# Reading a minibinder's interface with a potential acrAB operon repressor

The surface this binder covers is mostly helical. It mixes glutamates and lysines with a small hydrophobic patch and takes in a loop near the C-terminus. It belongs to a potential acrAB operon repressor from Stappiaceae.

Target sequence: MSEKLSRAETADARRKHIVETAAICFVEQGFHQTGIRDIAKRAGVSLGNIYNHFGGKTELIAEIATLEAEELAELQEGLTTNTDPLAALETFVERYLKLCSQPENAALTIEILAEAMRNPVIVEGFLTNRDSLLLALEDQIAAIRKLSGGNPDIPDRDCAKFTLDLIEGLSMRIAFSERKPSKRELNSLKRAVKRLV

The starting minibinder, 77 residues long: SRLTAKEAVEEIYEAVKSYNDATDDDDMSADEKKALADELEFLLDELEEAGFAGFPSGLGLLLSILQAKRILKKLRA

Predicted starting complex, target first:
């Protein structure tokens, strides 16, 4: 087994382990109630080790926002590799709603957004991650509109933004109820998105 | 016959993914609920016994552990 890591690779793995452990702590206890000592204990590392990698809790939550973007990569790929842009959009809507509706994912997003209200660096990172997804959606919307003809009343980019807003808004309501999306909700969301496009 | 931490997390992820792929109005029989609850409980116990060291990286994998605990609680309610 060639799983022995170099010293640099071991440091990178430890850094990622700390960030992921922080995310779990923030989901379980909330950002306010989670101290660096709690994270260090859970991760099995010293306080000094954490401070060697990070300036504090705020930097940890900025790193978590970056990790969330990695989890979205498969969804974005589905939008760009599908030759039927309407089917690609409907599949994205379903998958993204199901992902965002999970209470643990919603809780983490809420913690990131709450901290972002106070920290421009976190806001910048969050918006950068979202721009990739918006560009992919905008391209799919343009492709659908090219097939359907005419001049739509809502610009492609605004339609992409409203599509994300609809999914994210509904997902939060579902997550607070600690249930899965119903078939009716999913179908109504798909119809609403199609009316925007 | 004990699972490694990596094996337990991967199986938890698969079970949680299968559960989440369905909609809320998909009915599970009492037998199906019991089977899933028993599986999640077994996997969470195996993960606890294996410990945290060598935990595979991936935010989605780690969140699935919390999701499994919530789902188990709901199925047992």

All the structures and binding outcomes here come from computation, and none has been measured.

## R70G

Arg70, in the binder's third helix, lies against target Pro103 and Glu104 and forms a salt bridge with the latter. What verdict would you give R70G?

Strongly unfavourable: predicted binding falls far below that of the start, and the mutant cannot be placed reliably on the target. Glycine cannot make the salt bridge and probably loosens the helix too. Arg70 stays.

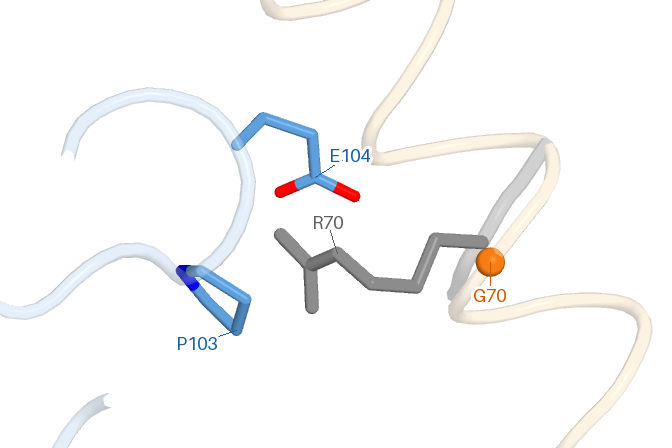
R70G, with the old side chain in gray, the new residue in orange, and target Pro103 and Glu104 in blue. Only one of the repeated predictions is pictured each time, with dashes for its possible hydrogen bonds; some don't hold up in repeat predictions, and the text doesn't count them.

## L62A

Binder Leu62, in the same helix, rests on target Glu20 and Ile24. Would L62A hurt the binder's grip?

No, it is predicted to improve it. Alanine still reaches both partners. Elsewhere, binder Asp25 gains packing against target Lys183 and binder Phe55 against target His17, although binder Leu63 leaves Ile24 and binder Lys69 nears the like-charged target Arg42. A smaller side chain may let the binder settle better. L62A is carried forward.

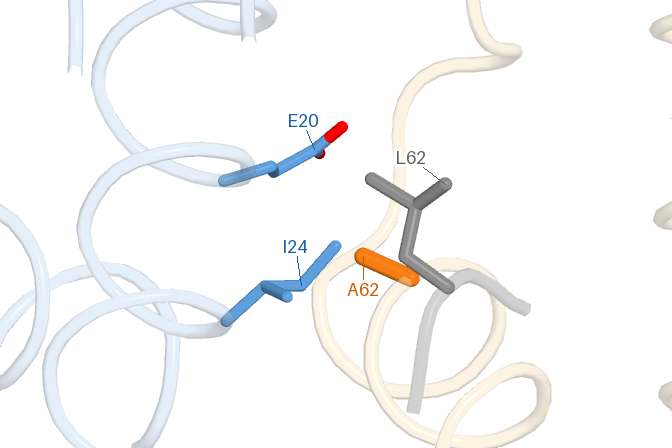
L62A beside target Glu20 and Ile24.

## Y19I

Tyr19, in the binder's first helix, leans on target Lys180 and hydrogen-bonds to it through its own backbone. Is binding preserved, improved or reduced following Y19I?

Greatly reduced, in the prediction, with no trustworthy bound arrangement left. The shorter, branched isoleucine probably cannot replace the ring as a platform for the lysine. Tyr19 stays.

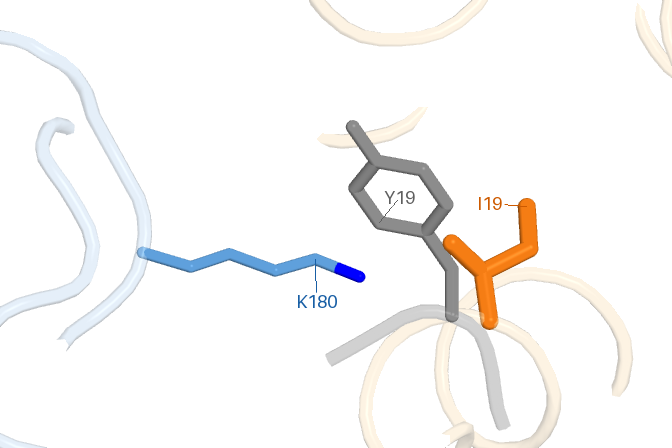
Y19I beside target Lys180.

## D25N

Asp25, in a binder loop, touches target Ser182 and Lys183 and hydrogen-bonds to the Lys183 backbone. Weaker or stronger: the binder with D25N?

Weaker, as modelled. Asparagine only grazes those residues, and the hydrogen bond disappears. Binder Gln67 also trades its hydrogen bond to target Gln102 for simple packing, while binder Leu63 meets target Asn105. A neutral amide is plausibly a poorer partner for the backbone than a carboxylate. Asp25 stays.

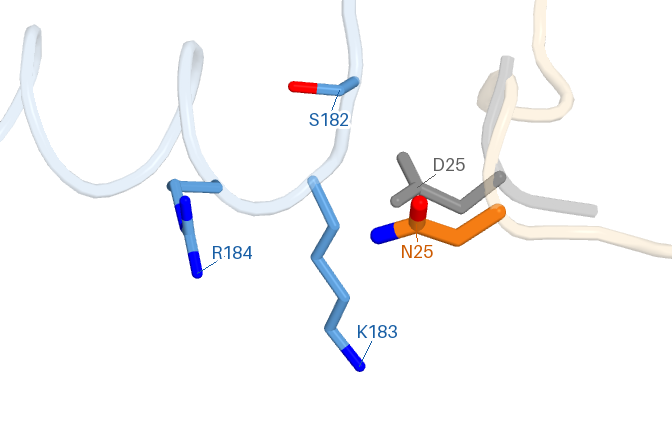
D25N with target Ser182, Lys183 and Arg184.

## L63R

Binder Leu63, in the third helix, only brushes target Val27, Asn105 and Leu108 at this stage. Would you say L63R hurts or helps?

It hurts predicted binding. Arginine gains a salt bridge to target Glu71, lies against target Glu104 and Asn105, and hydrogen-bonds to the latter. However, binder Asn20 loses a hydrogen bond to target Gln102, and binder Phe55 and Leu59 come off target His17 and Leu108, respectively. Fitting a long, charged group into this partly hydrophobic spot may cost more than it returns. Leu63 stays.

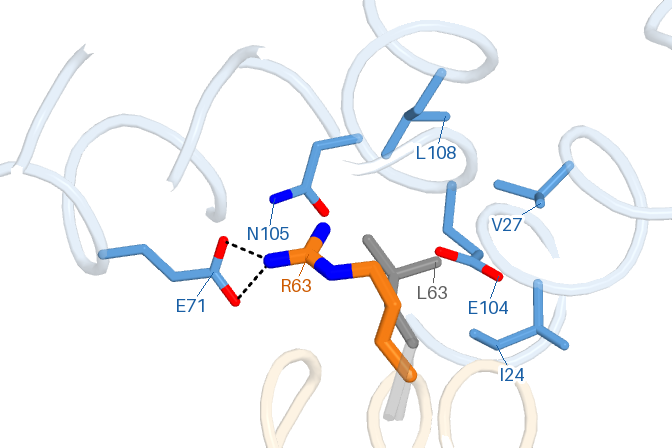
L63R among target Val27, Glu71, Glu104, Asn105 and Leu108.

## L59G

Binder Leu59, early in the third helix, nestles against target Leu67, Glu68 and Leu108. What is your verdict on L59G?

Unfavourable: computed binding goes down. The glycine backbone finds a hydrogen bond to target Glu70, but the packing is gone, as are hydrogen bonds from binder Asn20 to target Gln102 and from the binder's Gly60 backbone to target Glu71. Covering the target's leucines is probably worth more than the new bond. Leu59 stays.

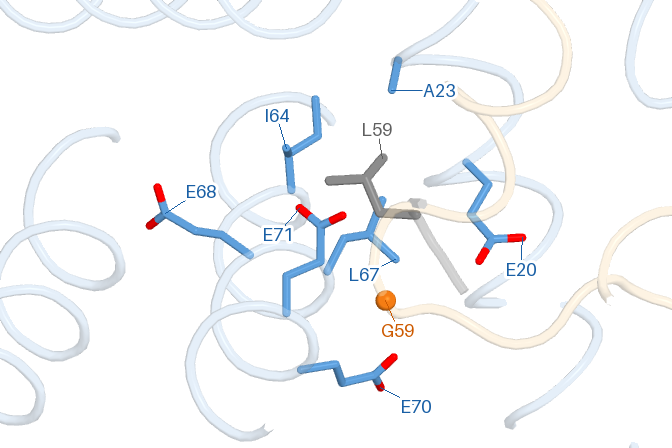
L59G with target Leu67, Glu68, Glu70 and Glu71.

## T23F

Thr23, in the loop after the binder's first helix, sits against target Ser182 and Lys183. Would the T23F mutant loosen the binder's hold?

No, it is expected to tighten it. Phenylalanine keeps both partners and also reaches target Lys98 and Leu186, though binder Asp25 gives up its packing against Lys183. The ring likely suits the leucine and the hydrocarbon stems of the lysines, which offer nonpolar surface despite their charged tips. T23F joins L62A in the best design so far.

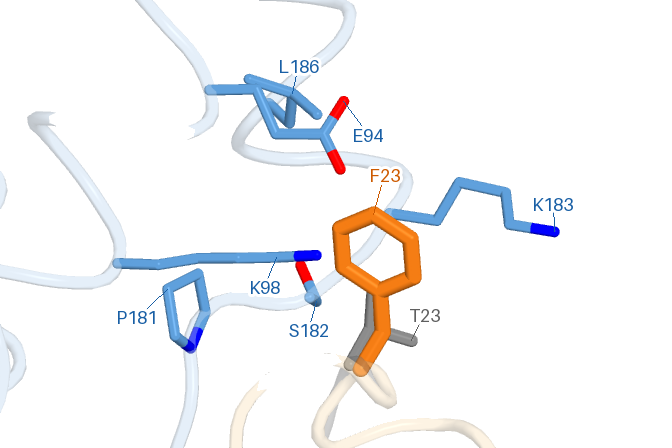
T23F among target Lys98, Ser182, Lys183 and Leu186.

## L63A

In that design, binder Leu63 rests against target Asn105. Does L63A preserve, improve or reduce binding?

It sharply reduces predicted binding. Alanine hardly reaches Asn105, and binder Gln67 loses its hydrogen bond to the same residue. Together with the arginine result, this suggests that position 63 needs uncharged bulk, perhaps to support neighbouring contacts. Leu63 is kept.

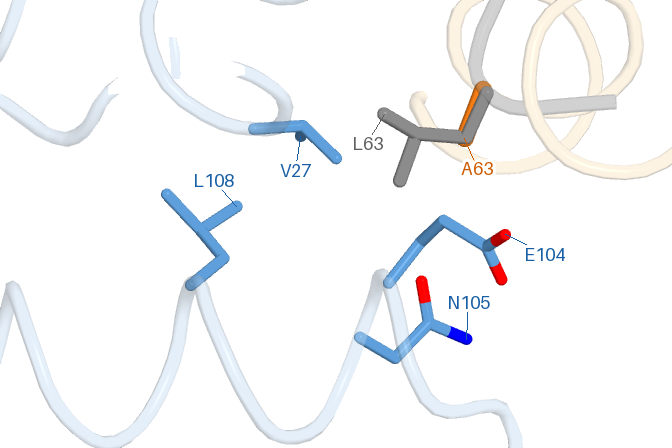
L63A with target Val27, Glu104, Asn105 and Leu108.

## D25E

Binder Asp25 now touches target Ser182 and still hydrogen-bonds to the target's Lys183 backbone. Is the binder weaker or stronger with D25E?

Weaker, by prediction. Glutamate gives up both contacts and lies against target Lys180 instead. Since asparagine keeps the length, glutamate keeps the charge, and both fare worse, the site seems to want a carboxylate at aspartate's reach. Asp25 is kept.

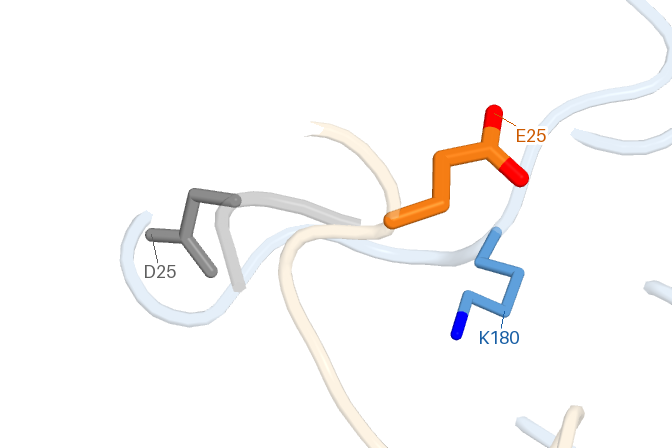
D25E near target Lys180, with the old binder laid onto the new pose.

## L61R

Binder Leu61, in the third helix, makes no lasting contact with the target. Does L61R hurt or help?

It helps predicted binding. Arginine has no stable target partner either, and binder Leu59 even loses its contact with target Glu68, so the contacts do not explain the gain. The best design so far becomes L62A+T23F+L61R.

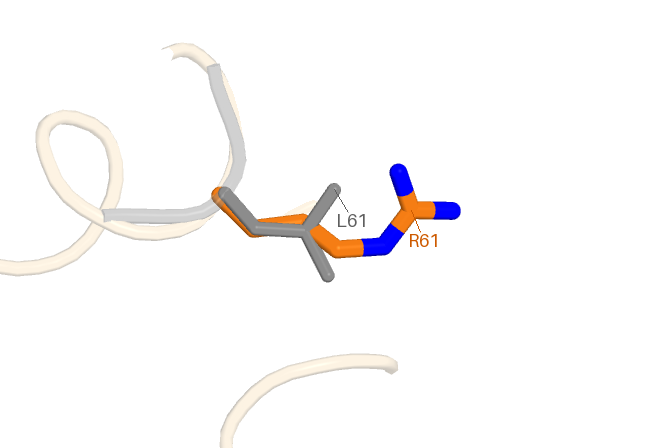
L61R, with no target residue close enough to be drawn.

## A22G

Ala22, in the binder's loop, just skims target Lys98 and Lys180. How would you judge A22G?

Neutral: modelled binding is about flat. Glycine skims the same residues. Binder Phe55 regains target His17, while binder Asp24 loses a hydrogen bond to the Lys180 backbone. These changes may offset each other, and the methyl group appears to add little. The mutation is not carried forward.

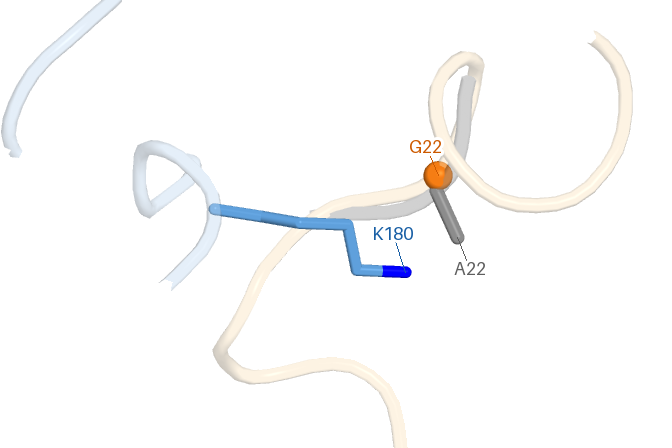
A22G beside target Lys180.

## N20V

Binder Asn20, in the first helix, lies against target Gln102. Would N20V hurt the binder's grip?

Yes, it is predicted to weaken it greatly. Valine scarcely meets Gln102, and the binder shifts. Binder Tyr19 loses its packing and hydrogen bond with target Lys180, and the binder's Asp21 backbone switches from target Lys98 to Lys180. Binder Leu59 regains target Glu68 and binder Arg70 hydrogen-bonds to Gln102, evidently without compensating. A branched, nonpolar residue may seat the first helix poorly on this polar surface. Asn20 stays.

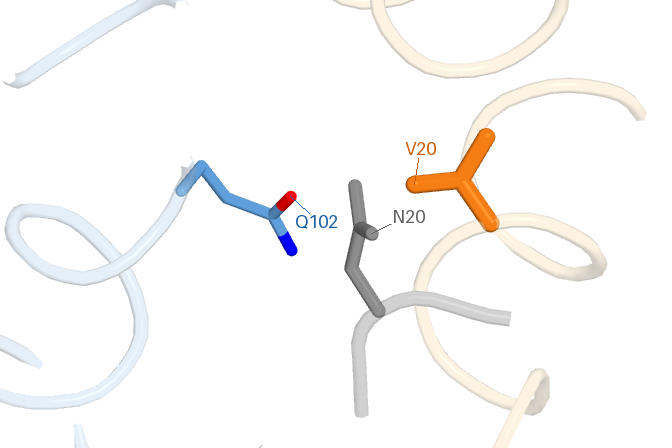
N20V near target Gln102, with the old binder laid onto the new pose.

## D24Q

Asp24, in the binder's loop, touches target Lys180, hydrogen-bonds to its backbone, and shares a backbone-to-backbone hydrogen bond with target Pro181. After D24Q, is binding preserved, improved or reduced?

Roughly preserved, as computed. Glutamine makes all the same contacts, which suggests that the negative charge is dispensable here. The best design so far retains Asp24.

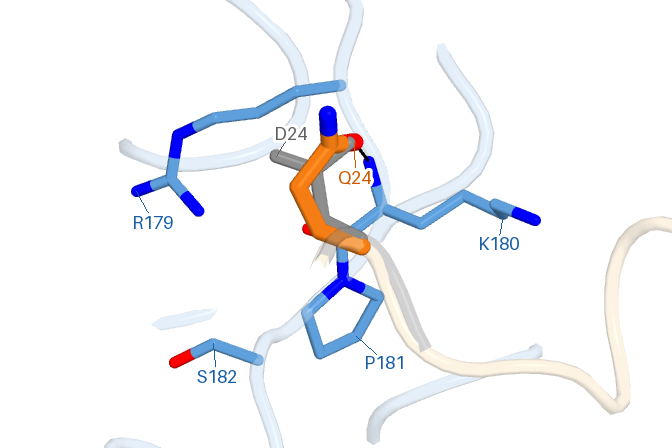
D24Q with target Arg179, Lys180, Pro181 and Ser182.

## L63M

Binder Leu63 still sits against target Asn105. Weaker or stronger with L63M?

Neither: predicted binding is about the same. Methionine lies instead against target Ala23, Ile24, Val27 and Glu104, and binder Phe55 picks up target His17. Unlike alanine or arginine, it supplies nonpolar bulk without a charge, which probably lets it stand in for leucine. Leu63 remains.

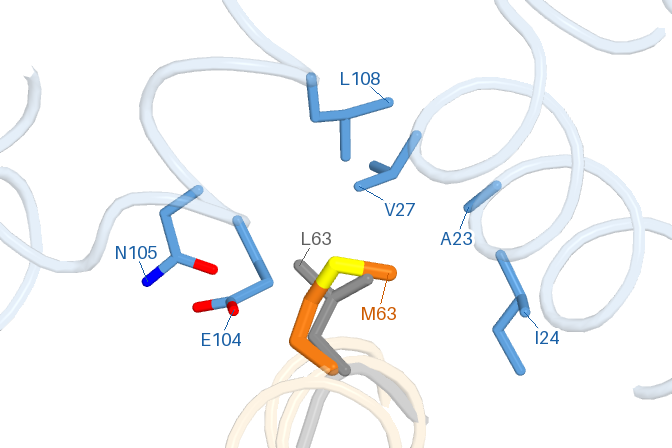
L63M among target Ala23, Ile24, Val27, Glu104 and Asn105.

## K74T

Binder Lys74, late in the third helix, hydrogen-bonds to the backbone of target Glu178. Would you expect K74T to hurt or help?

Neither, as modelled binding holds about steady. Threonine makes no persistent target contact. The lost bond may have been worth little, as is common when a flexible lysine competes with water. The mutation is not adopted.

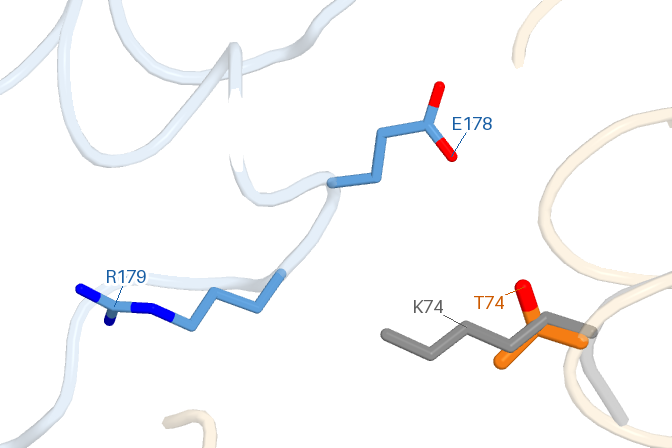
K74T with target Glu178 and Arg179.

## L62A+T23F+L61R

The best design overall carries these three mutations, is predicted to bind far better than the start, and has a confidently modelled interface.

Its sequence: SRLTAKEAVEEIYEAVKSYNDAFDDDDMSADEKKALADELEFLLDELEEAGFAGFPSGLGRALSILQAKRILKKLRA

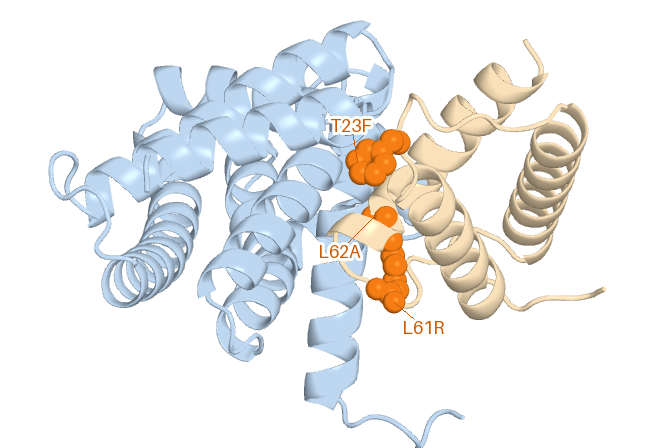
The whole final complex, with the target pale blue, the binder pale orange, and the side chains changed by L62A+T23F+L61R as orange spheres.

So what does this target want? Along the binder's first helix and the following loop, the predictions favour tyrosine at 19 against target Lys180, asparagine at 20 beside target Gln102, an aromatic ring at 23 reaching target Lys98 and Leu186, and aspartate at 25 for the target's Lys183 backbone.

Along the third helix, they favour leucine at 59 against the target's leucines, a small side chain at 62, leucine or methionine at 63, and arginine at 70 opposite target Glu104. Arginine at 61 is also favoured, for no evident interface reason. Binder Leu66, on target Ile24 and Val27, and binder Gln67, bonded to target Gln102 and Asn105, also contribute contacts, though no mutant tests them. Binder positions 22, 24 and 74 tolerate the substitutions tried.

The predictions argue against glycine at binder position 59 or 70, the β-branched replacements at 19 and 20, any change of charge or length at 25, and shrinking or charging position 63, even when that buys a new salt bridge.